# Side-chain substitutions in a minibinder against a probable molybdenum cofactor guanylyltransferase

The starting design was a 79-residue minibinder that laid four strands, neighbouring loops and part of a helix against a probable molybdenum cofactor guanylyltransferase from Sphingobacteriaceae. Every structure and binding outcome here was computed, and nothing was measured.

Target sequence: MDRPLKGLVLAGGRSTRMSVSKAEMVWHGKEQQYYLADLLKSCCGDVFISCRREQVNRINPDYQTIPDQYVNAGPLEAILTAFQKYPATAWMVIACDLPLMDLQTLKFLKKERDELKIATVFENQEDGLPEPLIGIWEPESYELLKMYQQKEHLSLRKILIKHGAKIIKAPETDALMNANTPEDAKRIAEVLSEKASFNR

Starting binder: MSYEVKVEGLVVVNENLIAVITLKNDKGEHFIAFLQISPEGEIMFSLNDENGKEIDSDELFEVLEKEALKLWKEYMASQ

The two are predicted to dock like this:
Amino acid sequence: MDRPLKGLVLAGGRSTRMSVSKAEMVWHGKEQQYYLADLLKSCCGDVFISCRREQVNRINPDYQTIPDQYVNAGPLEAILTAFQKYPATAWMVIACDLPLMDLQTLKFLKKERDELKIATVFENQEDGLPEPLIGIWEPESYELLKMYQQKEHLSLRKILIKHGAKIIKAPETDALMNANTPEDAKRIAEVLSEKASFNR
Amino acid sequence: MSYEVKVEGLVVVNENLIAVITLKNDKGEHFIAFLQISPEGEIMFSLNDENGKEIDSDELFEVLEKEALKLWKEYMASQ
């Protein structure tokens, strides 16, 4: 019997007084955090938005939340908190800095899920290393996440490399793009422009 | 400090004007902003350095606000 699979949107980034967090950016007609949560609802059972405690009352009440339990929580701590609340489930995890994420990519990830591995993740096309910002984490990863959190080695990528994640190639690599360089930014603009013209 | 501002892309998605902007300062440091302007003129943006680190800089925010107003006025004039 397949293990339950829940969805987790990582929305805990901070807004500055002059800017919004990436979770609040609007790429697809609603805030990214809600767009990704809606995509996950098509693939997973219950879906939750991982957020800072002060954000809870600002999250649309139609969406469930898992507030942070760690000080200065990053993605590793958010996944830990999700497992602590629902320990007998796997988590499909997505960070908000993937503006081109789509349902096709999430369905492919679910199809490729290997419950015998600690996680199933995509290969980053640029460096061949596992991409930690989107993946399915199995319950067996919990003790590893806890150990890494305690040892100040706060790298999800290191866990994925060292402990035997299943690494797959995305069918459309644009879906995994985040805007870390001017070249990435140009590509995102090109893709968005093509989609706007095509879907008129 | 002066900034070289480049609009890498500008598109309308679900009535929002979305711009992808790079900025380069006199020291050659690059910054990436995603700018979104609602039909009502509400400006939102995110700002990172090349490593994806979020940037809190009043100077860069002022540059981005000026660019956003310019882009919005040009768009509204074209309607």

The binder's first two strands mostly covered a helical stretch of the target, from Pro182 to Ser193. Strand 3 spanned two target loops, around Trp27 and Ala179. Strand 4 made a backbone hydrogen bond with target Val20, and the binder's helix reached target Arg17 and Met18. Each mutant was built on, and compared with, the working design, meaning the best one up to that point.

## F45M/D58S

Binder Phe45 lay against target Met18 and Ser19, while binder Asp58 formed a salt bridge with target Arg17. With both replaced, predicted affinity held steady, and the start remained the working design.

Met45 kept the contact with target Met18 and the backbone hydrogen bond to target Val20. Ser58 had no stable partner, which suggests that this salt bridge contributed little.

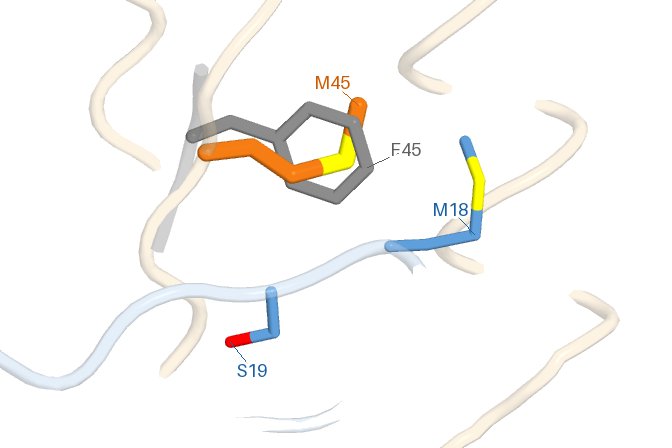
F45M beside target Met18 and Ser19, with the old side chain in gray, the new one in orange and target residues in blue. Only one of the repeated predictions is pictured each time, with dashes for its possible hydrogen bonds; the text counts only contacts that most of the models share.

## K6E/Q36M

Binder Lys6 had no lasting contact with the target. Binder Gln36 rested on target Met25 and Val26 and hydrogen-bonded to the latter's backbone. The mutant was predicted to bind far more loosely than the working design and was dropped.

It could not be placed on the target with confidence, so there were no contacts to show which substitution was responsible.

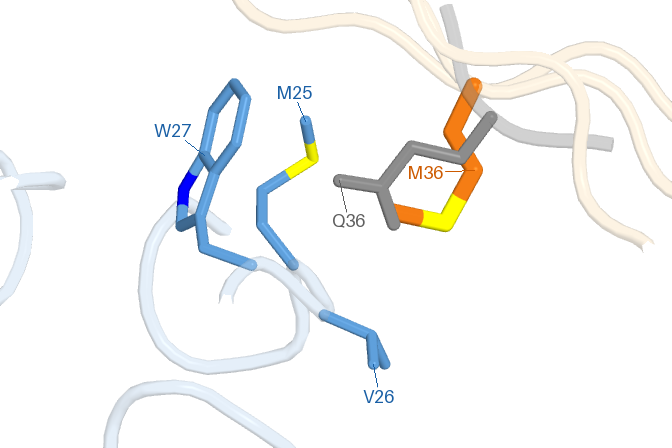
Q36M with target Met25, Val26 and Trp27.

## Q36L/M44S/D58E

This mutant changed binder Gln36, next to target Met25 and Val26, along with binder Met44 and Asp58, which met target Val20 and Arg17 respectively. For modelled binding, the combination was very harmful.

No reliable binding arrangement emerged. Leucine cannot make glutamine's side-chain hydrogen bond, and serine offers less surface than methionine, but either explanation is conjecture.

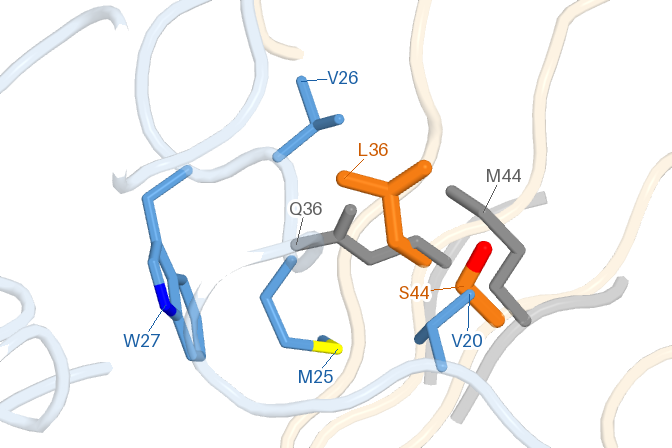
Q36L and M44S with target Val20, Met25, Val26 and Trp27.

## Q36R/E54R

Arginine replaced both binder Gln36, at target Met25 and Val26, and binder Glu54, which grazed target Arg14. Computed affinity fell sharply.

The binder's placement was again uncertain. A long, charged side chain may suit the largely nonpolar surroundings of position 36 poorly, though the two substitutions were not separated.

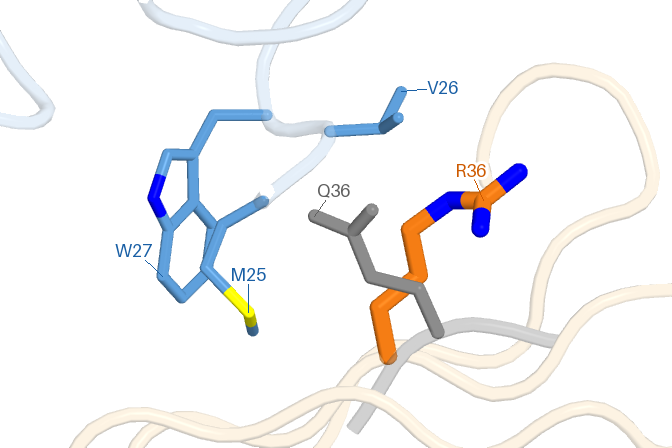
Q36R with target Met25, Val26 and Trp27.

## D56S/E65L

Binder Asp56 sat in a loop against target Thr16, and Glu65, in the binder's helix, only brushed target Met18. The mutant was expected to bind more loosely, so the starting design stayed.

Without a trustworthy model of the complex, the cause remained open.

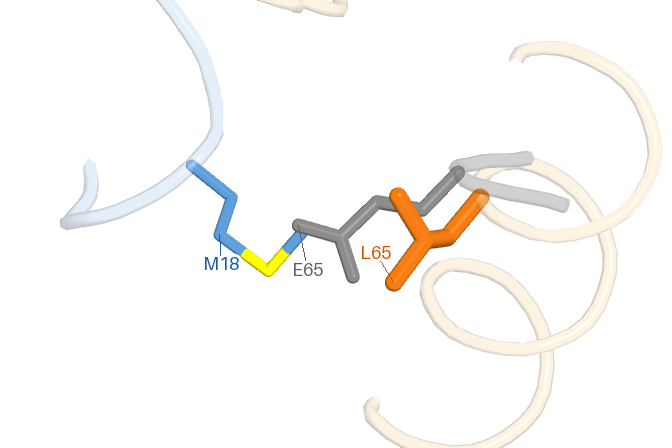
E65L beside target Met18.

## N14Y/I32W

Binder Asn14, in a loop, touched target Gly29. Binder Ile32, on strand 3, lay over target Ala179, Asn180 and Thr181. For predicted binding, the pair was highly beneficial, and it became the working design.

Tyr14 reached target His28 and Ala196 as well as Gly29. Trp32 kept isoleucine's partners and added target Pro182 and Ala185, while the backbone of binder Val12 gained a hydrogen bond to target Ser193. Each aromatic side chain now bridged a target loop and the helical stretch, probably filling space the smaller residues had left open. Neither was tested alone.

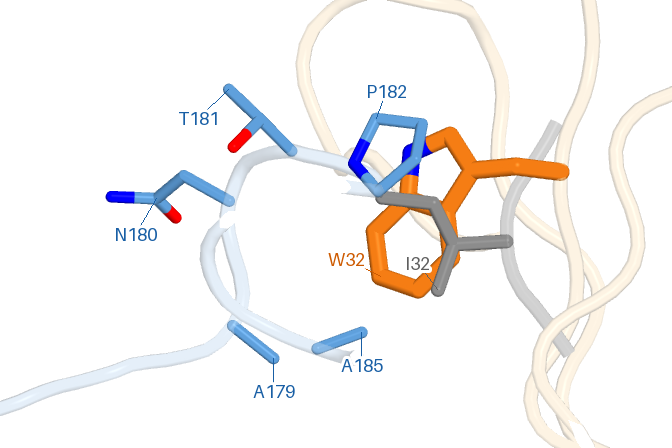
I32W with target Ala179, Asn180, Thr181, Pro182 and Ala185.

## M44R

On strand 4, binder Met44 leaned on target Val20. With arginine there, predicted affinity went up, and the substitution was carried forward.

Arg44 still touched target Val20, and it added contact with target Val26, a hydrogen bond to the backbone of target Glu24 and a salt bridge with target Glu31. The hydrogen bond from binder Val12 was lost. Arginine likely fitted because its hydrocarbon stem could stand in for methionine while its charged tip reached polar partners.

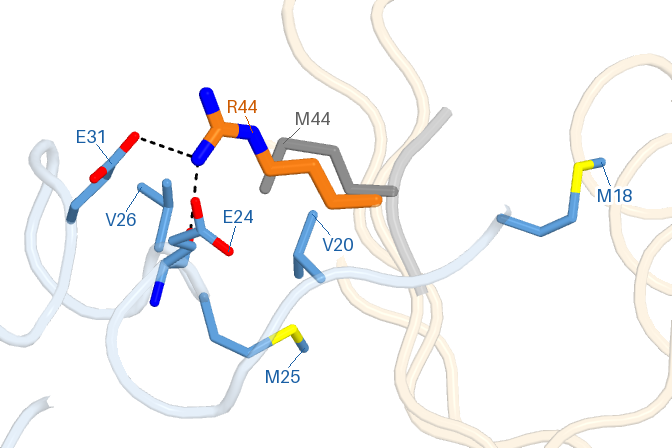
M44R with target Met18, Val20, Glu24, Met25, Val26 and Glu31.

## V13I/W32V/E65M

Binder Val13 rested on target Leu192 and Ser193, binder Trp32 covered target Ala179 through Pro182 plus Ala185, and binder Glu65 skimmed target Met18. The mutant was modelled as a far looser binder and was discarded.

Val32 retained only target Thr181 and Ala185, Ile13 lost target Ser193, and Met65 made no consistent contact. Losing the broad indole ring plausibly mattered, but position 13 may have shared the blame.

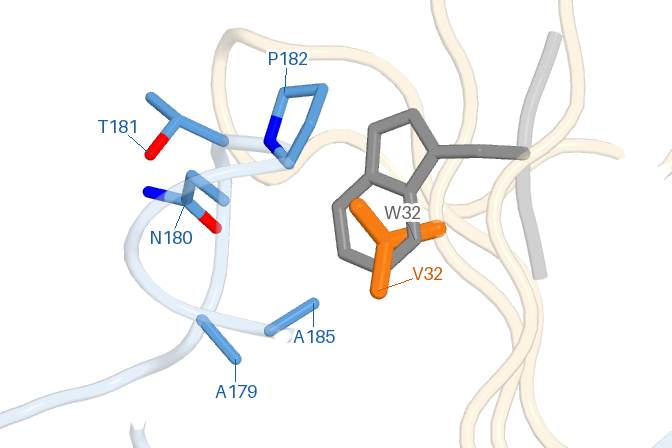
W32V with target Ala179, Asn180, Thr181, Pro182 and Ala185.

## V13L

Here binder Val13, on strand 1 against target Leu192 and Ser193, was changed alone. The substitution was harmful to computed binding, and valine stayed.

Leu13 touched only target Leu192, and neighbouring binder Tyr14 lost target Ala196. The same two losses had accompanied Ile13, suggesting that even one extra carbon disturbs how this segment sits on the target helix.

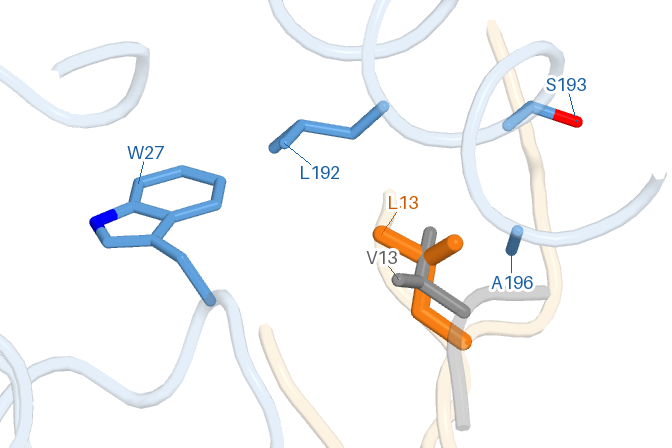
V13L with target Trp27, Leu192, Ser193 and Ala196.

## F61G/E65D

In the binder's helix, Phe61 contacted target Thr16, Met18 and Ser19, while Glu65 just reached target Met18. Predicted affinity was about unchanged, and the working design was kept.

Gly61 and Asp65 made only glancing contact with target Met18. Elsewhere, binder Asp58 picked up that methionine, and binder Val12 and Glu54 gained hydrogen bonds to target Ser193 and Lys22 respectively. Either these compensated, or the phenyl ring mattered less than its contacts implied.

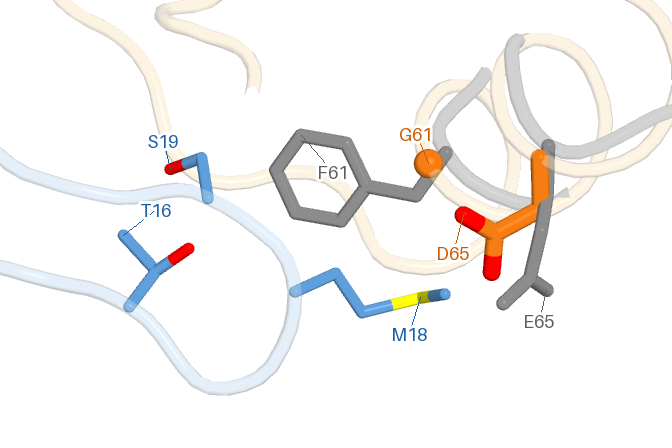
F61G and E65D with target Thr16, Met18 and Ser19.

## F34L/Q36M/E54D

Binder Phe34 sat among target Trp27, Ala179, Ala185 and Ile188. Binder Gln36 still met target Met25 and Val26, and binder Glu54 lightly touched target Arg14, Ser19, Val20 and Lys22. The mutant was predicted to bind more tightly and became the working design.

Leu34 contacted target Met25, Trp27 and Ala185. Met36 gave up glutamine's hydrogen bond but spanned target Met25, Val26 and Trp27, while Asp54 stayed peripheral. The backbone of binder Leu47 also gained a hydrogen bond to target Ser19.

Leu34 and Met36 may have formed a better-matched hydrophobic surface together, although no single substitution can take the credit. Q36M had fared badly alongside K6E in the starting design, so its companions or the background evidently mattered.

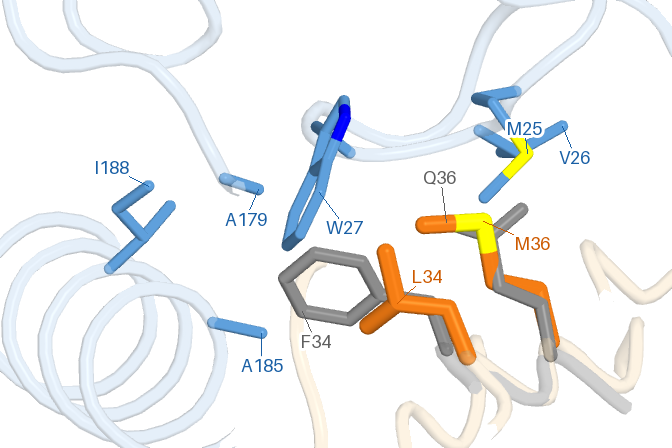
F34L and Q36M with target Met25, Val26, Trp27, Ala179, Ala185 and Ile188.

## L34K

Lysine replaced binder Leu34, which lay between target Met25, Trp27 and Ala185. This was very damaging to modelled binding and was not kept.

Lys34 still touched target Met25 and Trp27 and hydrogen-bonded to the backbone of target Ala179, but it lost Ala185. The hydrogen bond probably could not repay the cost of stripping water from a charge in such a nonpolar spot.

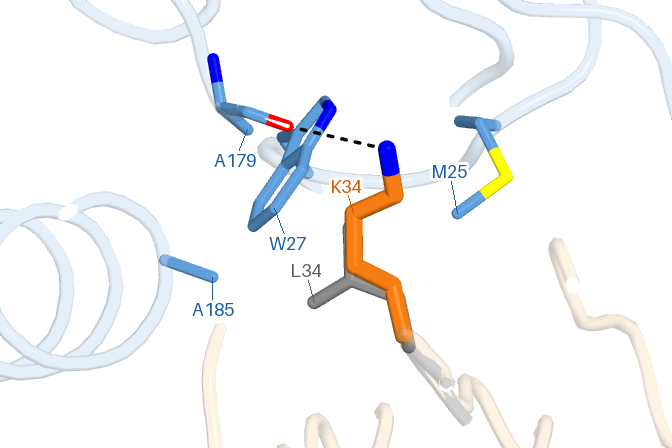
L34K with target Met25, Trp27, Ala179 and Ala185.

## M36L

Binder Met36 stretched across target Met25, Val26 and Trp27. With leucine in its place, expected affinity dropped steeply, so methionine stayed.

Leu36 no longer reached target Trp27, and farther away binder Asp56 lost its salt bridge with target Arg17. Hydrophobicity alone was apparently insufficient: methionine's flexible, unbranched chain may follow this loop in a way that leucine cannot.

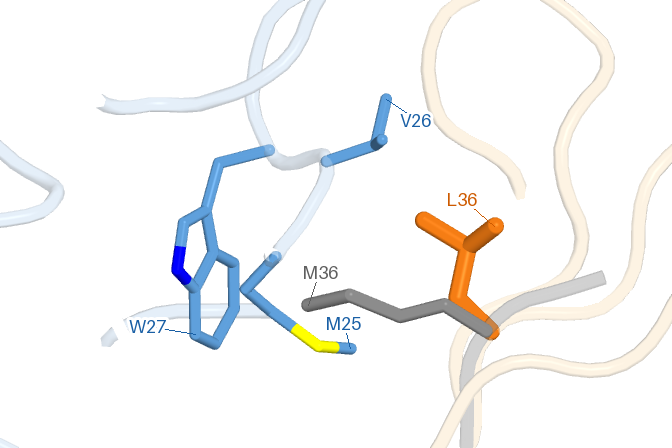
M36L with target Met25, Val26 and Trp27.

## Y14D/N16L/I18V

Binder Tyr14 lay on target His28, Gly29 and Ala196, binder Asn16 grazed target Val26 and Gly29, and binder Ile18 pressed against target Trp27. The mutant came out far looser in the prediction and was dropped.

Leu16 settled onto target Val26, but Asp14 and Val18 kept only marginal contacts. Shrinking both side chains likely uncovered the target's Trp27 loop more than the new leucine could offset. The salt bridge from binder Asp56 also disappeared.

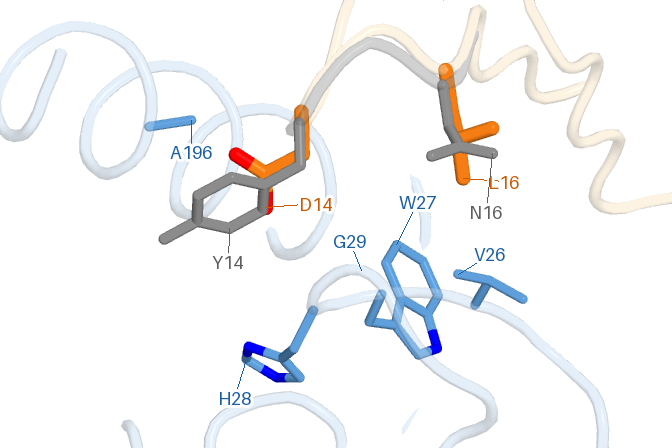
Y14D and N16L with target Val26, Trp27, His28, Gly29 and Ala196.

## M36I/R44S/F61A

Binder Met36 covered target Met25 through Trp27, binder Arg44 engaged target Val20, Glu24, Val26 and Glu31, and binder Phe61 touched target Met18. Replacing all three hurt predicted binding, and the working design stood.

Ile36 missed target Trp27, Ser44 kept only target Val20, and Ala61 still reached target Met18. The losses at 36 and 44 are plausible causes, but the contacts do not explain why this mutant suffered less than M36L alone.

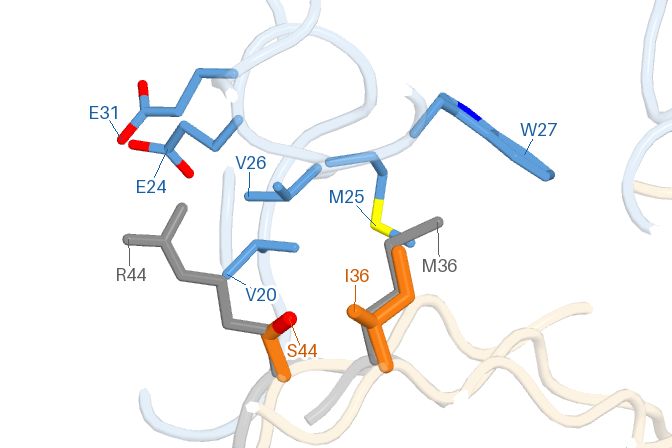
M36I and R44S with target Val20, Glu24, Met25, Val26, Trp27 and Glu31.

## I18V/M36P/L60P

Binder Ile18 and Met36 both contacted target Trp27, whereas Leu60, in the binder's helix, had no regular target partner. Computed affinity went far down, and none of these substitutions was retained.

Val18 and Pro60 had no stable target contact, Pro36 touched only target Met25, and binder Arg44 lost target Glu24 and Val26. Proline lacks a backbone amide hydrogen, so placing it in a strand and a helix may also have strained the fold.

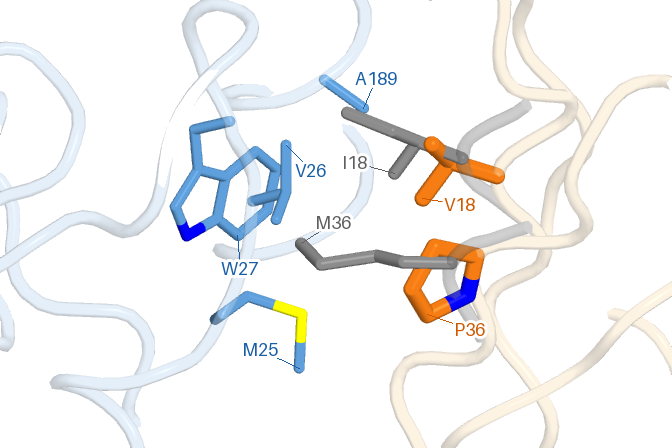
M36P and I18V with target Met25, Val26, Trp27 and Ala189.

## L34F/F45G

Binder Leu34 met target Met25, Trp27 and Ala185. Binder Phe45 rested on target Met18 and paired its backbone with that of target Val20. The mutant was predicted to bind more loosely and was set aside.

Phe34 recovered target Ala179 and Ile188 but lost Met25, and binder Met36 lost target Trp27. Gly45 hardly touched the target, and its backbone hydrogen bond was gone. The ring may have crowded its neighbours, or flexible glycine may have loosened strand 4.

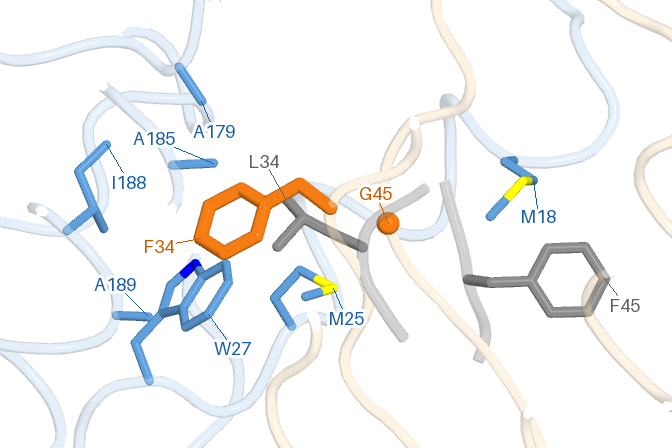
L34F and F45G with target Met18, Met25, Trp27, Ala179, Ala185, Ile188 and Ala189.

## N14Y/I32W/F34L/Q36M/M44R/E54D

The best design overall combined these six substitutions. It ranked far above the start in predicted binding, and its interface was modelled with confidence.

Final binder: MSYEVKVEGLVVVYENLIAVITLKNDKGEHFWALLMISPEGEIRFSLNDENGKDIDSDELFEVLEKEALKLWKEYMASQ

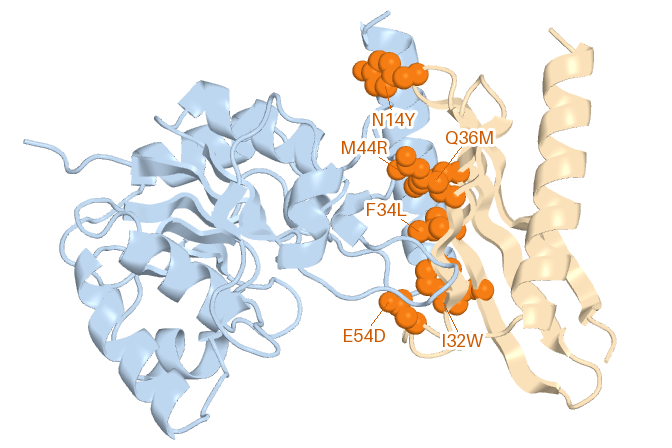
The whole final complex, with the target in pale blue, the binder in pale orange and side chains that differ from the start as orange spheres.

## What this target wants from a binder

The predictions favored a closely fitted hydrophobic face on binder strand 3: tryptophan at 32 against target Asn180 through Pro182 and Ala185, with leucine at 34 and methionine at 36 against target Met25 and Trp27. Around it, they favored tyrosine at binder position 14, a compact valine at 13 and isoleucine at 18, although positions 14, 18 and 32 were only changed in combinations. On strand 4, they preferred arginine at 44, reaching target Glu24 and Glu31, and appeared to accept phenylalanine or methionine at 45, both of which preserved backbone pairing with target Val20.

The models argued against lysine at binder position 34, leucine at 36 and a larger side chain at 13. Less directly, they disfavored small residues at 14 and 32, glycine at 45 and proline in a strand or helix. Binder Asp58 and Phe61 looked more negotiable, since each was replaced in a mutant with about the same predicted affinity as its parent.